# Side-chain variation in a minibinder against GreA

The binder covers a mixed surface of strands, loops and helix on GreA, a bacterial transcription elongation factor. Acidic side chains lie beside aromatic residues and isoleucines, bordered by loops containing proline and glycine.

Target sequence: MSKQQEATYLTPEGKKRLQTELEDLKGPQREELSKRLRSAIEMGDLSENADYHKAKEDQGFLEGRIQELQHILSNATIIEKDNSPRDVVSVGAHVTIQEADYPPETYRLVGAKESDPRNGKISHVSPIGSALLDHRVGDEVEADAPGGKIKFKILKIE

Starting binder sequence: SEEEKKIRKEIAAFEKEIKKKIKVLKKEEKAVKKIKDPFERRAEAAVVKSNAFEAMKFIRNEYYLQPDSGLTPEETKRIFALYKILKTVTVLQ

Folding the sequences together gives this model.
């Protein structure tokens, strides 16, 4: 079960896509649904009208989605790719870590929904990812992996 | 439930696969100890250590780099024990 303090992160492209969806829902989609509701009302008895009840259900979904998108867009932190060196591990960073004297590995810290460790994307709430947050190059960190602790050294942040 | 039973079976199969990798690595480590040329022995030891690291990464990807492992307390202990064993395979005597 995820924690309530998970931050929402968006790329600029993701933000634009959600904004476009929000405008479509608030404009054309809402107007079309209003037409469906008006048409169903004009047909008479609303309590037994399947078209009316379906339209009301769709209205609930539409307004719920609008609220969700507004929440995401209002609370999201926009992650832009930055070619400048980074001082501190943050979400969006590429972090090179080393356990003991094993070969170093580079991961990108991402949000929980974007986690894909096989492709180098680790969640900032995973045992290893959360241990890396807010640390600097040269720091040794200790991750609370299931069943024990694992130590890493941060070699590079980009 | 049917879903829970499937998960436990998948974890057990993963543990079995790691144990098979450990067995192979231990055999390779034993063979490396028999190499008389110290430069060749060190080079071959590095290969065995690299292979052990690949198995460690397999555990990381499945359970340590994910936000929720889905493991029971007993499963977490057994899998971490396997992780620690892999770390010993990389040490020459």
């Amino acid at each position: 079960m995820s924690k309530q303090q998970e931050a929402t992160y968006l790329t600029p492209e993701g933000k634009k896509r959600l904004q476009t969806e929000l405008e479509d829902l608030k404009g054309p989609q809402r107007e079309e649904l209003s037409k469906r509701l008006r048409s169903a009302i004009e047909m008479g008895d609303l309590s037994e009208n399947a078209d009316y009840h379906k339209a009301k259900e769709d209205q609930g979904f539409l307004e719920g989605r609008i609220q969700e998108l507004q929440h995401i867009l209002s609370n999201a932190t926009i992650i832009e790719k930055d070619n400048s060196p980074r001082d501190v591990v943050s979400v969006g960073a590429h972090v090179t870590i080393q356990e003991a004297d094993y070969p170093p590995e580079t991961y990108r810290l991402v949000g929980a929904k974007e986690s894909d460790p096989r492709n180098g994307k680790i969640s900032h709430v995973s045992p290893i990812g959360s241990a890396l947050l807010d640390h600097r190059v040269g720091d040794e960190v200790e991750a609370d992996a299931p069943g024990g602790k694992i130590k890493f050294k941060i070699l590079k942040i980009e | 439930s049917e879903e829970e039973k499937k998960i436990r079976k998948e974890i057990a199969a993963f543990e079995k696969e790691i144990k098979k990798k450990i067995k192979v690595l231990k055999k390779e480590e034993k063979a490396v100890k028999k190499i008389k040329d110290p430069f060749e022995r060190r080079a071959e030891a590095a290969v065995v250590k690299s292979n052990a690291f690949e198995a460690m990464k397999f555990i990381r990807n499945e359970y340590y780099l994910q936000p929720d492992s889905g493991l029971t307390p007993e499963e977490t202990k057994r899998i971490f024990a396997l992780y620690k064993i892999l770390k010993t395979v990389t040490v020459l005597q």

The 93-residue binder meets this surface with its second and third helices and the loop between them. All structures and outcomes here are computed, and none has been tested by experiment. Each mutant is made from the best design so far and compared with it.

## Thr76Gly

Thr76, in the binder's third helix, rests against the target's Pro146. If it is replaced by glycine, binding is predicted to be far better. Gly76 only grazes the target's Pro146 and Gly147, but binder Leu71 now reaches Pro146, and binder Phe80 meets target Lys149. Removing the side chain probably lets neighbouring residues settle closer to this target loop. The mutation is carried forward.

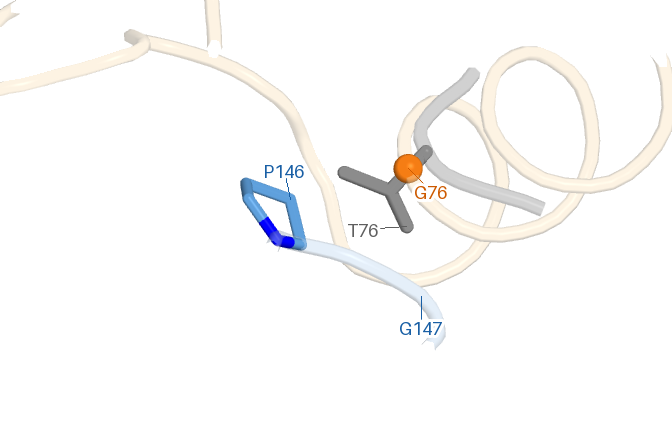
Thr76Gly beside target Pro146 and Gly147, with the old side chain in gray, the new residue in orange and target residues in blue. In every panel, a dashed line is a polar contact in that particular model; some don't hold up in repeat predictions, and the text doesn't count them.

## Gln66Tyr and Lys87His

Gln66, in the binder's loop, lies against target Pro117, while Lys87, in the third helix, forms a salt bridge with target Glu99. The computed verdict on the Gln66Tyr and Lys87His mutant is an impaired binder, and it is set aside. Tyr66 still touches Pro117, whereas His87 gives up Glu99 for a hydrogen bond to target Tyr102. Binder Tyr64 also loses its backbone hydrogen bond with target Ile128. Either loss could matter, and the two mutations' effects cannot be separated.

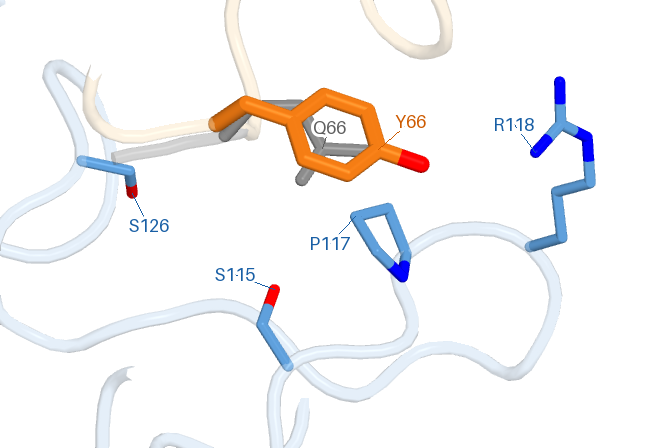
Gln66Tyr with target Ser115, Pro117, Arg118 and Ser126.

## Tyr83Asn

Tyr83, in the third helix, hydrogen-bonds to target Glu99 and lies against both that residue and Ile150. The Tyr83Asn mutant is expected to lose much of its affinity. Asn83 makes no lasting contact, and target Glu105 exchanges its salt bridge with binder Lys57 for one with Arg60. Asparagine can form hydrogen bonds, but it seems too short to reach Glu99 and has no ring to cover Ile150.

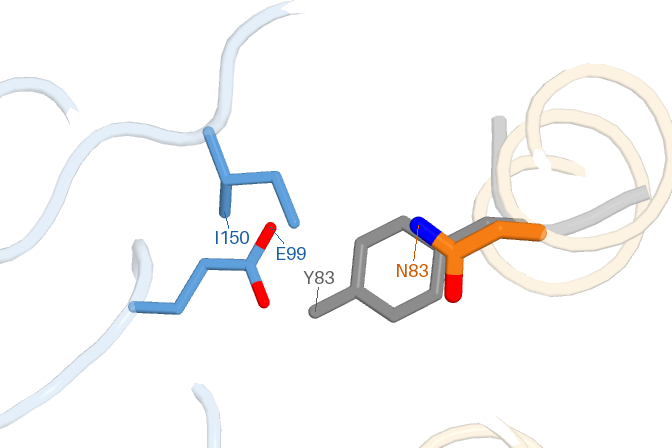
Tyr83Asn with target Glu99 and Ile150.

## Gly76Asn

Binder Gly76 sits at the edge of contact with target Pro146 and Gly147. With asparagine in its place, predicted binding is far poorer. Asn76 presses against Pro146, and binder Leu71 loses its contact there. This resembles the arrangement with threonine, suggesting that a side chain of this size props the surfaces apart.

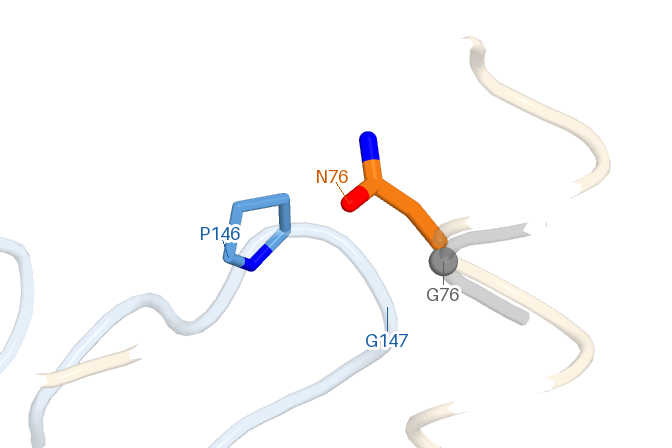
Gly76Asn with target Pro146 and Gly147.

## Met56Leu and Arg60Asn

In the second helix, Met56 touches target Tyr102, while Arg60 pairs with target Glu99 and lies against Ile128 and Phe152. With leucine at 56 and asparagine at 60, the prediction is a weaker binder. Leu56 still meets Tyr102, but Asn60 merely brushes Ile128. Losing arginine's charge and reach is the likelier cause, although neither mutation is tested alone.

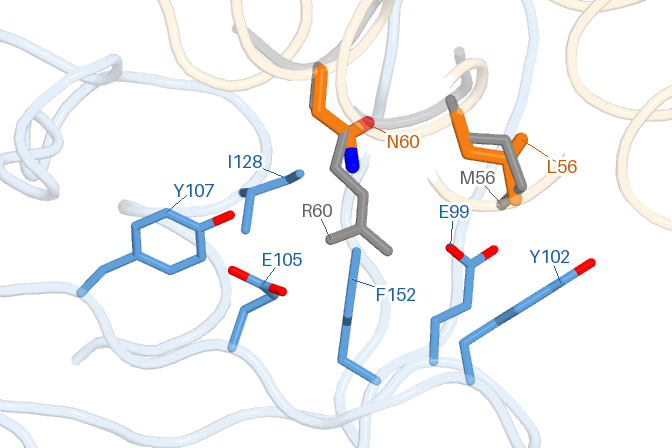
Arg60Asn and Met56Leu with target Glu99, Tyr102, Glu105, Tyr107, Ile128 and Phe152.

## Tyr83Val and Lys87Arg

Binder Tyr83 and Lys87 both engage target Glu99, and the tyrosine also covers Ile150. The mutant carrying Tyr83Val and Lys87Arg is predicted to lose a great deal of affinity. Arg87 preserves the salt bridge, but Val83 has no stable contact with the target. The resemblance to Tyr83Asn points to the missing tyrosine, without excluding a contribution from arginine.

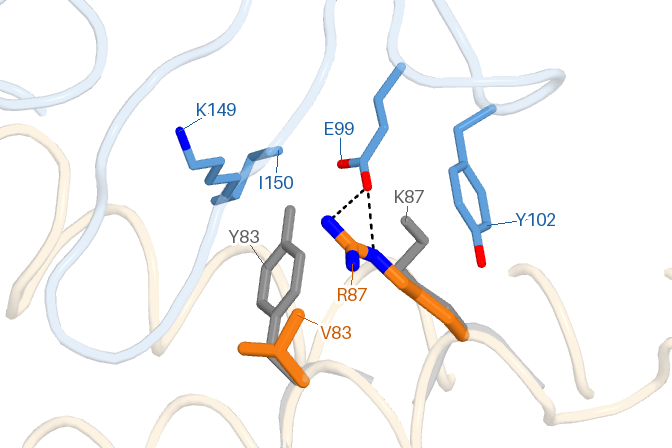
Lys87Arg and Tyr83Val with target Glu99, Tyr102, Lys149 and Ile150.

## Tyr64Leu

Tyr64, at the end of the second helix, nestles among target Ile128, Ala145, Pro146 and Ile150, and its backbone hydrogen-bonds to that of Ile128. If it becomes leucine, binding is expected to be poorer. Leu64 only skims target Asp144, Ala145, Pro146 and Ile150, and the backbone bond disappears. Binder Arg60 shifts from Ile128 toward target Glu105, Tyr107 and Ile150. Leucine is hydrophobic, but apparently cannot fill the space the ring occupies.

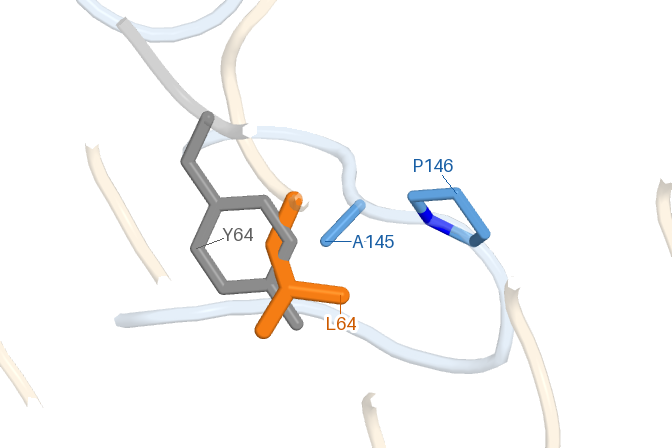
Tyr64Leu near target Ala145 and Pro146, with the old binder laid onto the new pose.

## Gln66Asp

Binder Gln66 leans on target Pro117 from the connecting loop. The modelled verdict on Gln66Asp is an impaired binder. Asp66 makes only glancing contact with target Ser115, Pro117, Ser126 and Pro127. A short, charged side chain is costly to remove from water, and these uncharged neighbours probably offer little in return.

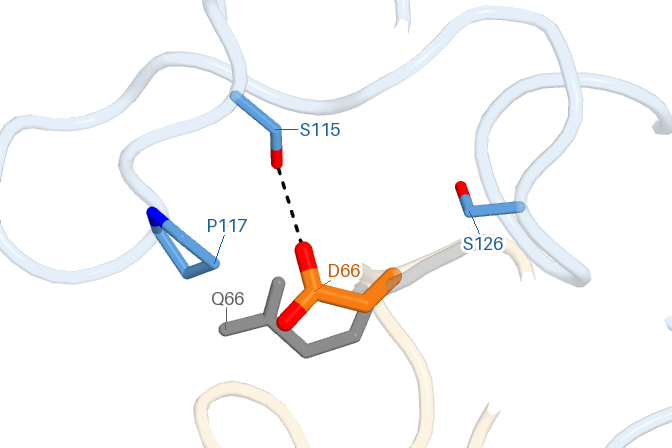
Gln66Asp with target Ser115, Pro117 and Ser126.

## Gly76Asp

Gly76 of the binder scarcely meets target Pro146 and Gly147. The Gly76Asp mutant is computed to suffer a large loss of affinity. Like threonine and asparagine, aspartate contacts Pro146 while binder Leu71 does not. Since neutral and charged residues behave alike, bulk is a more plausible explanation than charge.

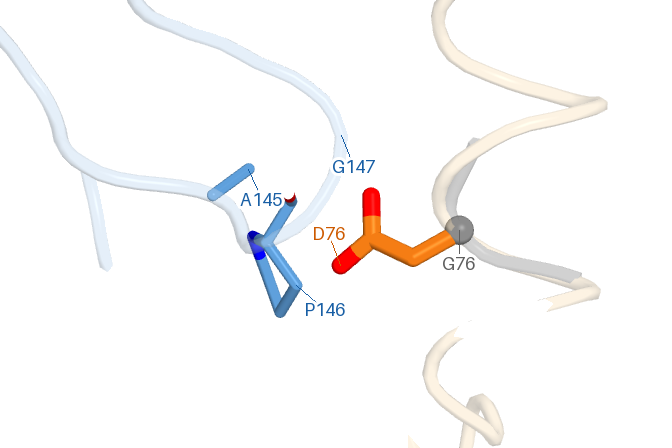
Gly76Asp near target Ala145, Pro146 and Gly147, with the old binder laid onto the new pose.

## Gln66Thr

The partner of binder Gln66 is again target Pro117. If threonine takes the glutamine's place, predicted binding is comparable, and the best design so far keeps Gln66. Thr66 maintains the contact with Pro117, so the glutamine amide appears dispensable when a compact, neutral residue can rest on the proline.

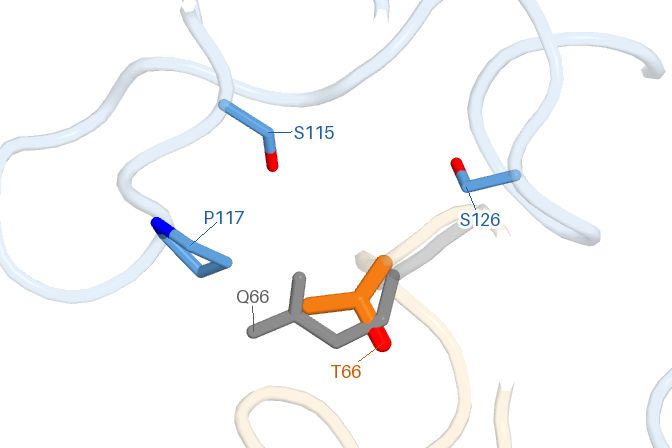
Gln66Thr with target Ser115, Pro117 and Ser126.

## Tyr64Asp

Binder Tyr64 occupies the nonpolar patch formed by target Ile128, Ala145, Pro146 and Ile150. For Tyr64Asp, the prediction is a severely impaired binder. The mutant cannot be placed reliably on the target, so no new contacts can be described. Aspartate presumably combines the lost bulk seen with leucine with the penalty of putting a charge against hydrophobic residues.

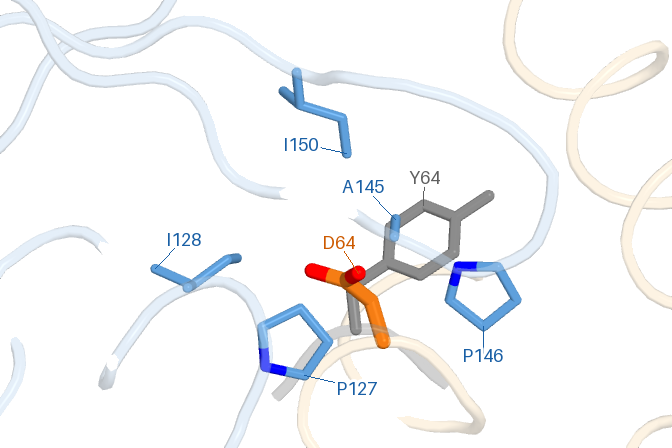
Tyr64Asp with target Pro127, Ile128, Ala145, Pro146 and Ile150.

## Leu65Met and Thr90Met

Leu65, in the binder's loop, sits among target Tyr107, Pro117, Ile122 and Ile128, while Thr90, in the third helix, has no consistent partner. With methionine at both positions, the mutant is expected to gain affinity. Met65 keeps those neighbours and adds backbone hydrogen bonds involving target Ser115 and Ser123. Met90 reaches target Tyr102, as binder Lys49 releases both Tyr102 and Asp101. A flexible Met65 may seat the loop better, and Met90 may extend the nonpolar contact, but neither can be credited alone. Both are carried forward.

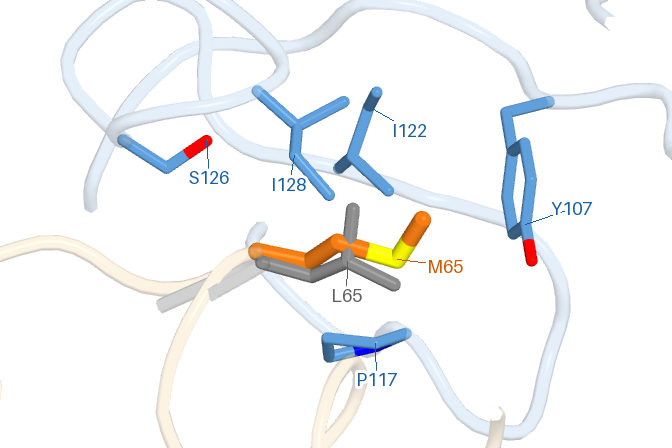
Leu65Met with target Tyr107, Pro117, Ile122, Ser126 and Ile128.

## Glu62Ala

Glu62, in the second helix, forms a salt bridge with target Arg118. If it is shortened to alanine, binding is predicted to be about the same, and Glu62 is retained. Ala62 makes no persistent contact with the target. The bridge may contribute little because water solvates the separated charges nearly as well.

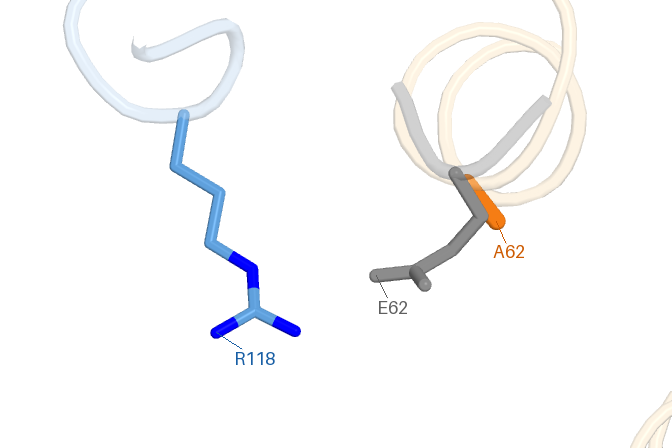
Glu62Ala with target Arg118.

## Gly76Ser and Tyr83Lys

Binder Gly76 lightly brushes target Pro146 and Gly147, and Tyr83 engages target Glu99 and Ile150. The computed verdict on Gly76Ser with Tyr83Lys is a much weaker binder. Ser76 contacts Pro146, though here without displacing binder Leu71. Lys83 forms a salt bridge with Glu99 and still touches Ile150, while binder Arg60 and Met90 lose target Ile128 and Tyr102, respectively. Added bulk at 76 and the missing ring at 83 are both plausible causes, and their shares are unresolved.

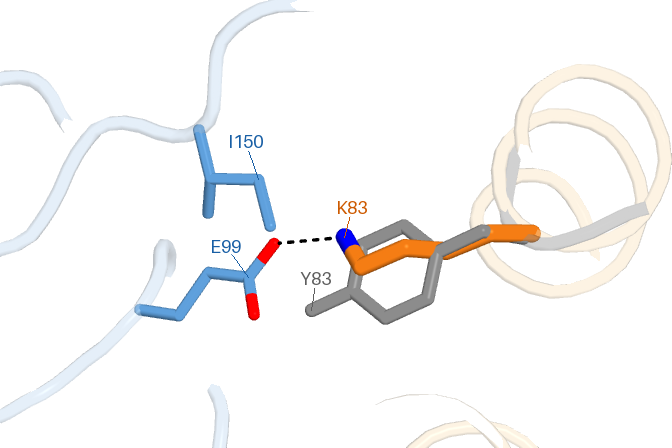
Tyr83Lys with target Glu99 and Ile150.

## Met56Phe and Leu71Phe

Met56, in the second helix, contacts target Tyr102, and Leu71, in the loop, contacts target Pro146. With phenylalanine at both positions, the mutant is predicted to lose much of its affinity. Phe56 stays against Tyr102, but Phe71 finds no stable contact, and binder Arg60 replaces Lys57 in the salt bridge to target Glu105. The ring at 71 may fit poorly beside Pro146, although crowding at 56 could also contribute.

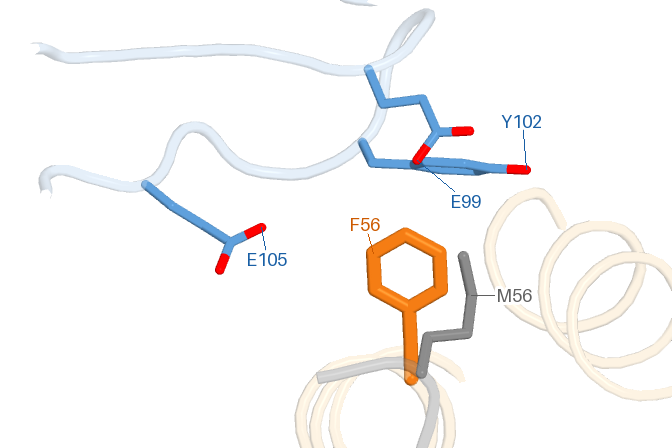
Met56Phe with target Glu99, Tyr102 and Glu105.

## The design with Thr76Gly, Leu65Met and Thr90Met

The best design overall carries these three mutations. It is predicted to bind far better than the starting design, and its interface is modelled with confidence.

Final binder sequence: SEEEKKIRKEIAAFEKEIKKKIKVLKKEEKAVKKIKDPFERRAEAAVVKSNAFEAMKFIRNEYYMQPDSGLTPEEGKRIFALYKILKTVMVLQ

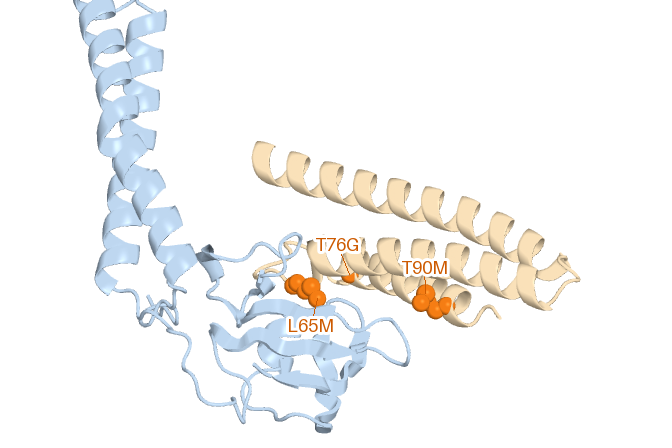
The whole final complex, with the target in pale blue, the binder in pale orange and side chains that differ from the start as orange spheres.

## What GreA wants from a binder

The predictions favor tyrosine at two binder positions: 64, on the nonpolar patch around target Ile128 and Pro146, and 83, spanning target Glu99 and Ile150. They also favor glycine at 76, which appears to leave room for binder Leu71 to meet Pro146. Paired mutations give less certain support to methionine at 65 and 90, and to long, positive side chains at 60 and 87 facing Glu99.

Position 66 accepts glutamine or threonine, and position 62 can do without its charge. The changes to avoid, on these predictions, are adding a side chain at 76, removing either tyrosine ring, and placing aspartate at 64 or 66.